Biochemist: A lone tyrosine marks the largely helical site on our target, a DUF2007 domain-containing protein from Phocaeicola paurosaccharolyticus.

The target reads: MTLKSLPQMQNSYQLAILKSILDDEEIPYFVRNENLSAAYGFIPDFQEELQVSEENYDRAIEIIKKGFPEITIE

The starting binder, a nanobody, reads: QVQLVESGGGLVQPGGSLRLSCAASGFTFRHYAMNWYRQVPGQGLEWVTSILRGGKIFYADSVKGRFTVSRDNPKSTVSLQMNSLKPEDTGVYYCMAVDYSPDITSHWGQGTQVTVSS

A model of the two together, with the target as the first chain:
Amino acid sequence: MTLKSLPQMQNSYQLAILKSILDDEEIPYFVRNENLSAAYGFIPDFQEELQVSEENYDRAIEIIKKGFPEITIE
Amino acid sequence: QVQLVESGGGLVQPGGSLRLSCAASGFTFRHYAMNWYRQVPGQGLEWVTSILRGGKIFYADSVKGRFTVSRDNPKSTVSLQMNSLKPEDTGVYYCMAVDYSPDITSHWGQGTQVTVSS
Repeated sequence: MTLKSLPQMQNSYQLAILKSILDDEEIPYFVRNENLSAAYGFIPDFQEELQVSEENYDRAIEIIKKGFPEITIE
Repeated sequence: QVQLVESGGGLVQPGGSLRLSCAASGFTFRHYAMNWYRQVPGQGLEWVTSILRGGKIFYADSVKGRFTVSRDNPKSTVSLQMNSLKPEDTGVYYCMAVDYSPDITSHWGQGTQVTVSS
């Protein structure tokens, strides 16, 4: 199964809301902490990377675009 | 025809309270997450609070403890009780609805002005 990374959230509220929406929509996601804490010493806890299956990626991107208009997706 | 109409904005002194309301029509309200955003002069669009279709609530740190969001699905309304208002809360408040079902749709209201000033 190929996993694809979702855009980074800007803060912990956006991340928590996104997780709740994905749960409600029954879209499986995986939390990946690329651990940067050893390199910097104050990596925010909110830098979690969420990954979804390739099958769910387009829908997850649309959720972010529509649900978080304050985030610019490139 | 889809409509979201905000009301309840106005001029209030620091420390005062306002209650905003957003009346929805033209879509199945209970399927939508409801959100409040504000346009603050010089700062762009700022997320304020969300209440998901299942009732789960989230607040921005800047308003937590002062603002309370609620929804009334039978009346197709969402409300924002704003207490202990500060000049920094001044802005145009927008109601925004999103349905995350397979055909993801969103709708925006026209906004209501909130001015917190002596």

How do they meet?

Structural biologist: Nothing here rests on measurement; every structure and effect is predicted. Numbering runs sequentially along each chain, not by an antibody scheme. That tyrosine, target Tyr13, meets Trp47 and Asp61 of the nanobody's framework, while the binding loops CDR2 and CDR3 lie against the target's helices. Each step edits the best design so far, the baseline.

Biochemist: Start with L52F in CDR2 and Y100W in CDR3. Leu52 grazes target Ile17, Ser20 and Asp24. Tyr100 rests against target Ile21, Glu25, Ile63 and Gly67, its backbone hydrogen-bonded to Arg59. Is the predicted binder stronger or weaker?

Structural biologist: Much weaker, with no reliable pose. Both side chains grow, so crowding at either position is plausible.

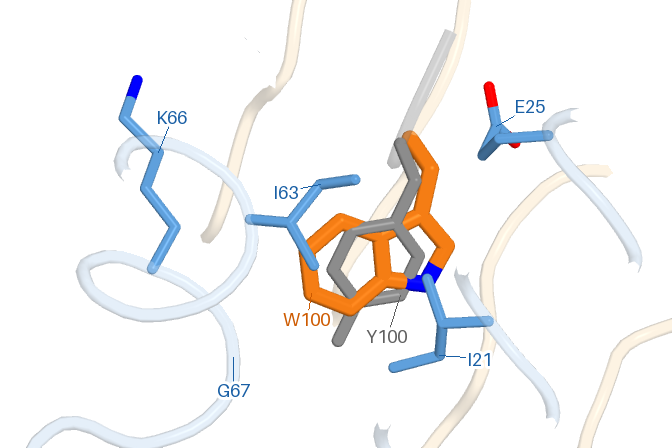
Y100W, with the old side chain gray, the new one orange, and target Ile21, Glu25 and Ile63 blue. Dashes in these pictures mark polar contacts in a single prediction; the text goes by what most predictions agree on, which may be fewer bonds.

Biochemist: Y100R replaces the same tyrosine, while F58I removes a CDR2 ring lying on target Ala16 and Ile17. What's the expected binding outcome?

Structural biologist: A large reduction, and no convincing placement. Losing two aromatic contacts probably costs packing, though their shares can't be separated.

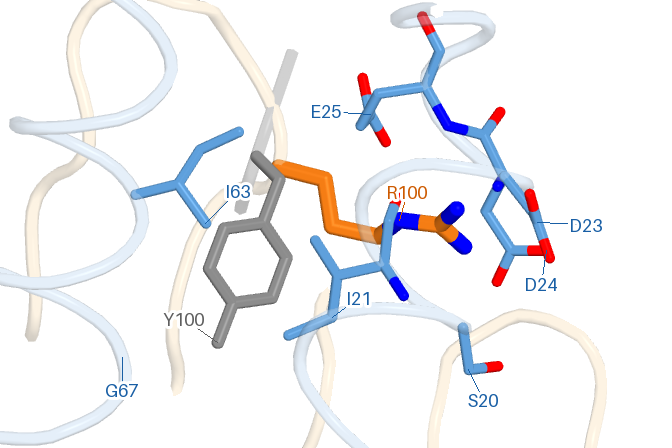
Y100R laid onto the baseline pose, near target Ile21, Asp24 and Glu25.

Biochemist: In CDR3, Ser101 skims target Glu25 and Arg59, and Ser106 skims target Lys66. Which way does predicted affinity move with S101E and S106H?

Structural biologist: Downward, and the pose becomes uncertain. Such faint original contacts don't readily explain it.

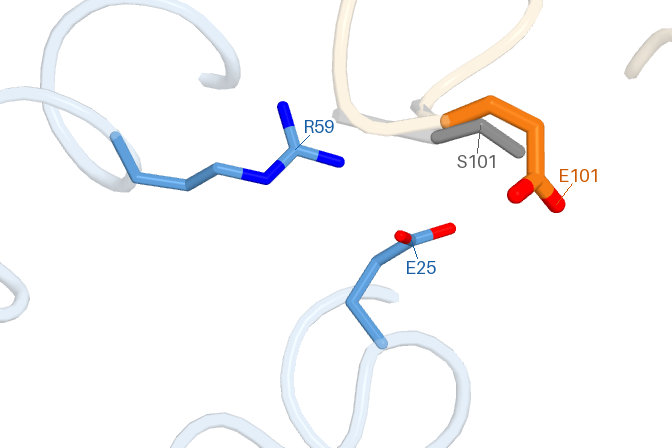
S101E beside target Glu25 and Arg59.

Biochemist: G54T changes a CDR2 glycine with no steady contact, and Y100F takes the hydroxyl off the ring against target Ile21 and Ile63. Describe the change in predicted affinity.

Structural biologist: It rises, and both edits enter the baseline. Thr54 contacts and hydrogen-bonds to target Asp24, and Phe100 keeps the tyrosine's contacts, though binder Leu45 leaves target Pro69. The new bond may help, but neither edit is tested alone.

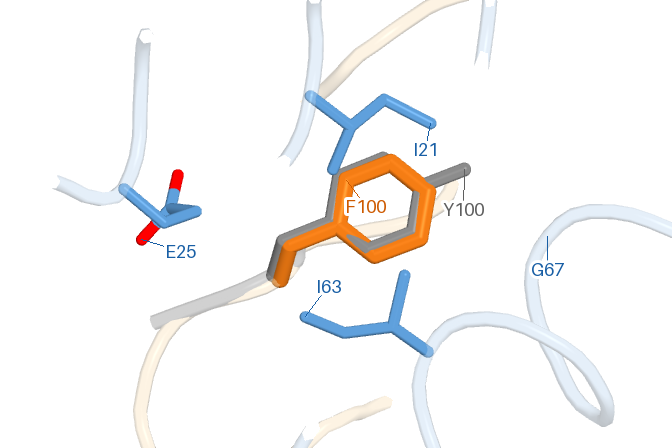
Y100F among target Ile21, Glu25, Ile63 and Gly67.

Biochemist: Lys56 in CDR2 now forms a salt bridge with target Asp24, and Val98 in CDR3 leans on target Lys66. Should I prioritize K56S with V98D?

Structural biologist: No, predicted binding falls sharply, leaving no dependable pose. The pair removes a salt bridge and puts a charge where valine packed. Aspartate is costly to strip of water, which a nearby lysine may not repay.

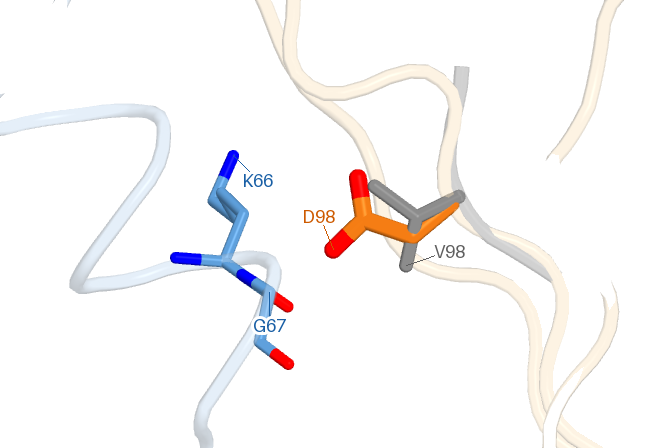
V98D laid onto the baseline pose, by target Lys66 and Gly67.

Biochemist: Arg53 in CDR2 makes a salt bridge with target Glu25 and a hydrogen bond to the Asp24 backbone. Ile104 in CDR3 nestles against target Glu62, Ile63 and Lys66. Do R53N and I104L give a stronger or weaker binder?

Structural biologist: A far weaker one is predicted, with no clear docking position. Asparagine can't supply the charge, and leucine branches differently from isoleucine; either could matter.

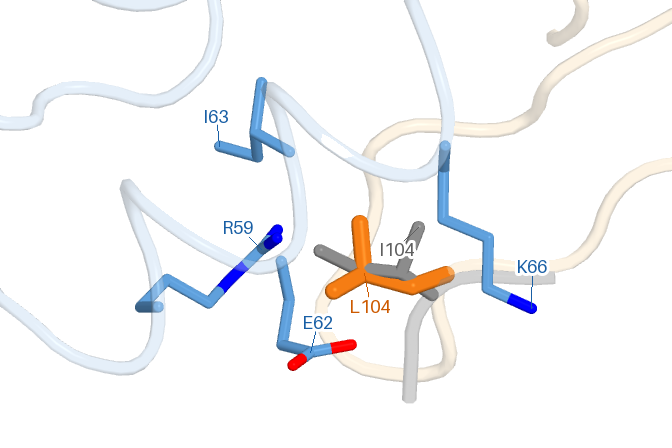
I104L with target Glu62, Ile63 and Lys66.

Biochemist: What's the outcome of R53L alone, replacing that partner of target Asp24 and Glu25?

Structural biologist: A large reduction in predicted binding, without a trustworthy pose. This step isolates position 53 and suggests that a hydrophobic side chain can't stand in for a positive charge beside those acids.

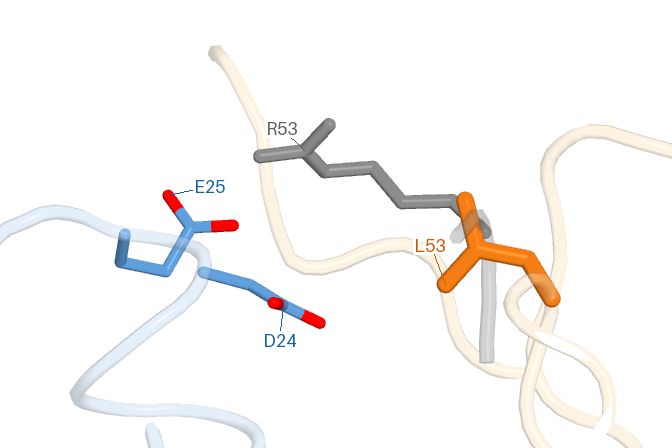
R53L beside target Asp24 and Glu25.

Biochemist: R53D and I104T revisit the arginine at target Glu25 and the isoleucine against target Ile63. Which direction does affinity take?

Structural biologist: Steeply downward in the prediction, with the complex unresolved. Aspartate likely repels the target's acids, and threonine offers less hydrophobic surface.

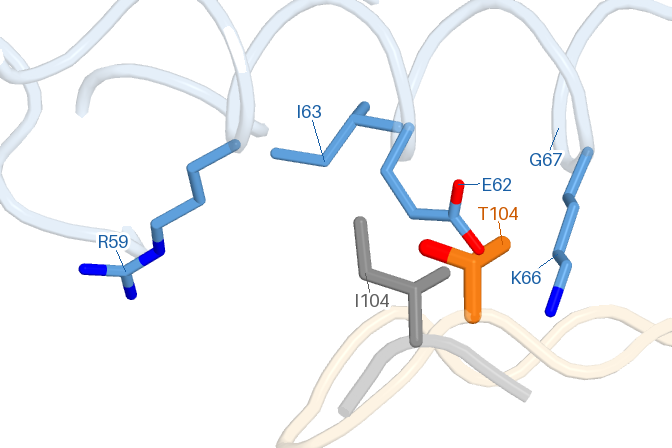
I104T near target Glu62, Ile63 and Lys66.

Biochemist: F100E replaces the ring on target Ile21 and Ile63, and S106T enlarges the serine brushing target Lys66. How does predicted affinity change?

Structural biologist: It falls a long way, and no firm pose emerges. Glutamate seems poorly suited to the target's two isoleucines and acidic Glu25, although the threonine may contribute.

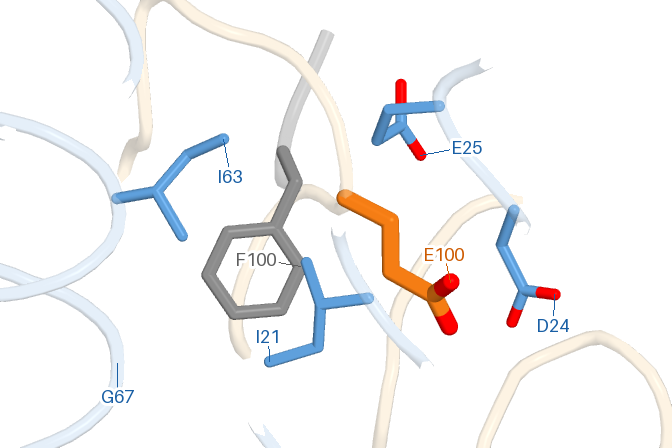
F100E laid onto the baseline pose, near target Ile21, Glu25 and Ile63.

Biochemist: In CDR2, Leu52 now sits against target Ser20 and Ile21, while binder Tyr59 just reaches target Tyr13. Is L52I with Y59I worth prioritizing?

Structural biologist: No, expected binding drops heavily, and the placement is uncertain. Branching nearer the backbone might disturb position 52, or the tyrosine might support the nanobody's own structure. The contacts don't settle it.

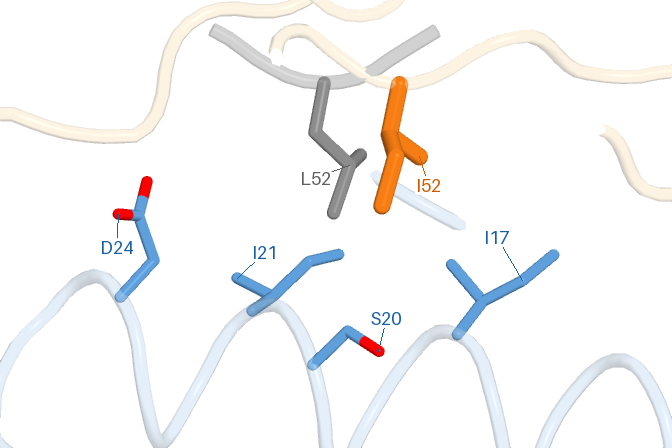
L52I with target Ile17, Ser20, Ile21 and Asp24.

Biochemist: R53K changes the arginine that engages target Asp24 and Glu25, and P102K replaces a CDR3 proline resting on target Arg59. Stronger or weaker?

Structural biologist: Stronger, by prediction, so both join the baseline. Lys53 keeps the salt bridge to target Glu25 without the backbone hydrogen bond, and Lys102 only grazes target Arg59. Keeping the charge probably makes lysine acceptable at 53, but these reduced contacts don't explain the gain.

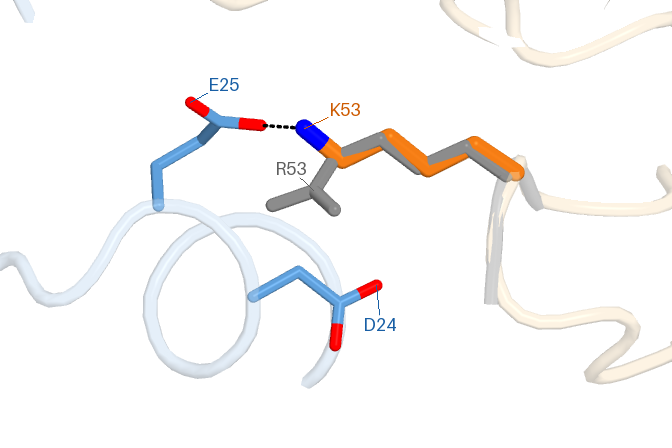
R53K beside target Asp24 and Glu25.

Biochemist: Binder Ile104 still lies against target Glu62, Ile63 and Lys66. What's the binding outcome of I104W?

Structural biologist: A large predicted reduction, with no credible pose. This edit stands alone, and tryptophan is probably too bulky for that spot on the helix.

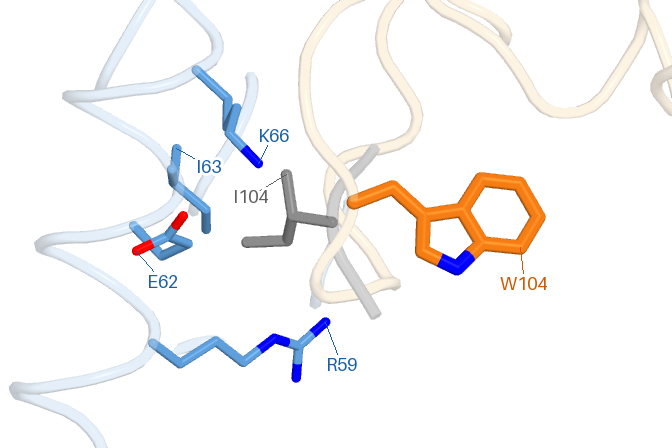
I104W laid onto the baseline pose, by target Glu62, Ile63 and Lys66.

Biochemist: S101G removes a side chain that hardly meets target Glu25 and Arg59. Which way does computed affinity go?

Structural biologist: Upward, making this the baseline. Gly101 has the same faint contacts, but binder Leu52 regains packing with target Ser20, and binder Thr54 its hydrogen bond to target Asp24, both having lapsed. Glycine's flexibility may let the loops settle better.

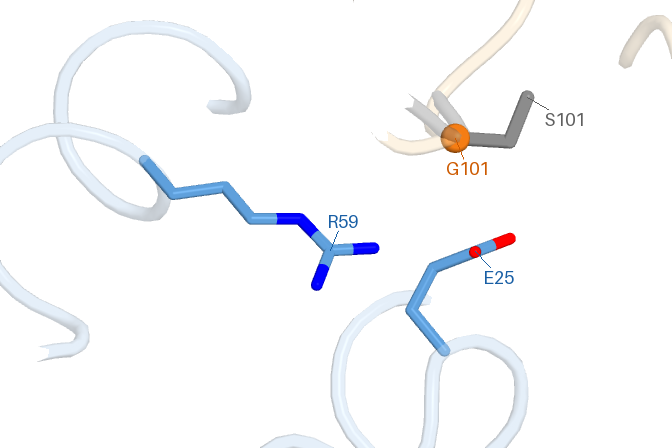
S101G near target Glu25 and Arg59.

Biochemist: In CDR3, Met96 touches target Pro69, and Phe100 covers target Ile21, Glu25, Ile63 and Gly67. Describe the effect of M96V with F100K.

Structural biologist: Predicted affinity falls sharply, and the pose is unreliable. Lysine could in principle pair with target Glu25, but probably can't replace the ring's packing. Valine may also be too short to reach the proline.

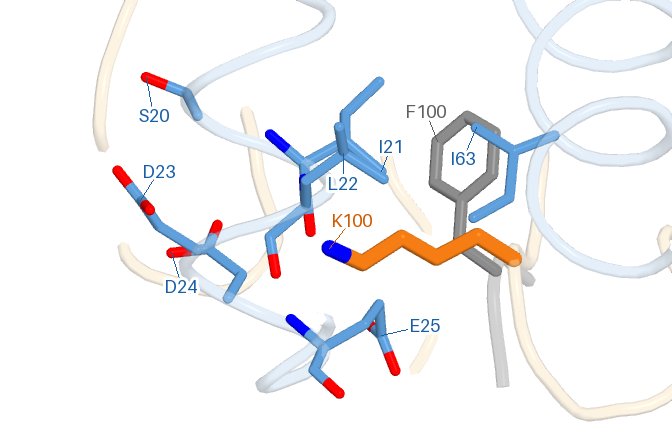
F100K laid onto the baseline pose, near target Ile21, Glu25 and Ile63.

Biochemist: F100Y and G101S restore two starting residues, at the ring on target Ile21 and Ile63 and the glycine skimming target Glu25 and Arg59. Should I prioritize that?

Structural biologist: No, predicted binding falls. Tyr100 keeps the ring contacts and adds a backbone hydrogen bond to target Arg59, while Ser101 stays peripheral. Binder Tyr37 and Ile104 gain hydrogen bonds to target Gly67 and Lys66, and binder Leu45 returns to target Pro69, but binder Thr54 loses its bond to target Asp24. Extra contacts need not mean a better design. Undoing the helpful glycine could suffice, so the tyrosine can't be singled out.

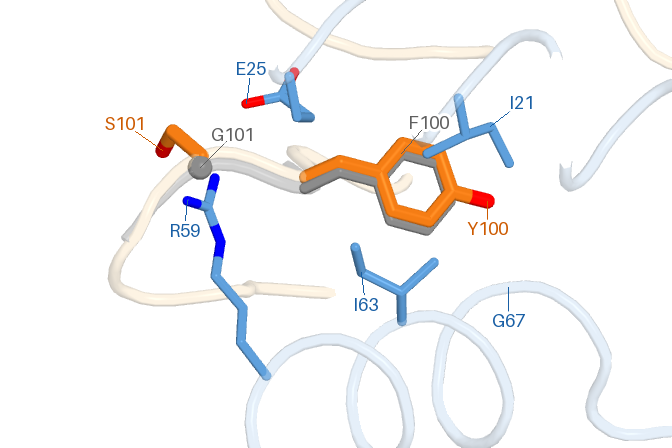
F100Y and G101S with target Ile21, Glu25, Arg59 and Ile63.

Biochemist: V98M lengthens the residue against target Lys66, and F100H changes the ring on target Ile21 and Ile63. A stronger binder or a weaker one?

Structural biologist: Much weaker in the prediction, with no well-defined pose. Histidine may be too small and polar there, and methionine may crowd its neighbors.

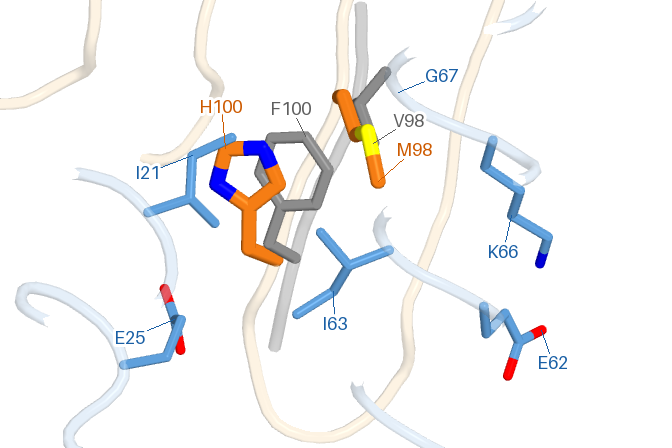
F100H and V98M among target Ile21, Glu25, Ile63 and Lys66.

Biochemist: Which design comes out best overall?

Structural biologist: The one carrying R53K, G54T, Y100F, S101G and P102K. It is predicted to be far better than the start, with moderate confidence in its interface.

Its sequence is: QVQLVESGGGLVQPGGSLRLSCAASGFTFRHYAMNWYRQVPGQGLEWVTSILKTGKIFYADSVKGRFTVSRDNPKSTVSLQMNSLKPEDTGVYYCMAVDFGKDITSHWGQGTQVTVSS

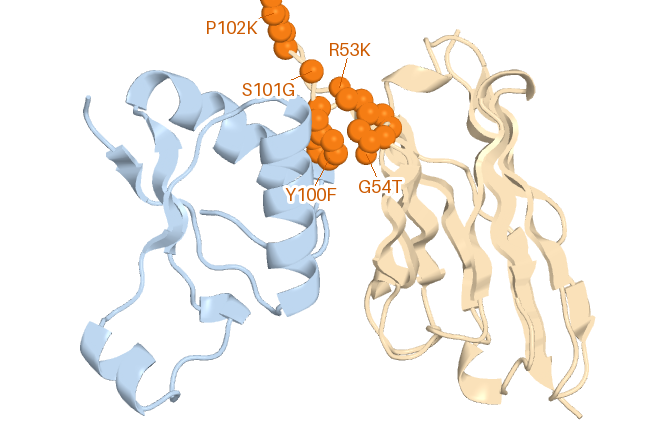
The whole final complex, with the target pale blue, the binder pale orange, and side chains that differ from the start as orange spheres.

Biochemist: So what does this target want from a binder?

Structural biologist: In CDR2, the predictions favor a positive charge at 53 for target Glu25, and threonine at 54 as a hydrogen-bond partner for target Asp24, though that edit never comes alone. Binder Leu52 and Phe58 supply hydrophobic packing along the same helix.

In CDR3, they favor phenylalanine or tyrosine at 100 against target Ile21 and Ile63, glycine at 101, and compact hydrophobic residues, Val98 and Ile104, by target Lys66. Binder Met96 and the unedited framework residues Tyr37 and Trp108 surround target Pro69, while binder Trp47 and Asp61, also unedited, hold target Tyr13.

The clearest things to avoid, from single edits, are leucine at 53 and tryptophan at 104. Paired edits also argue against neutral or acidic residues at 53, other replacements at 98 and 104, and a charged residue, histidine or tryptophan at 100.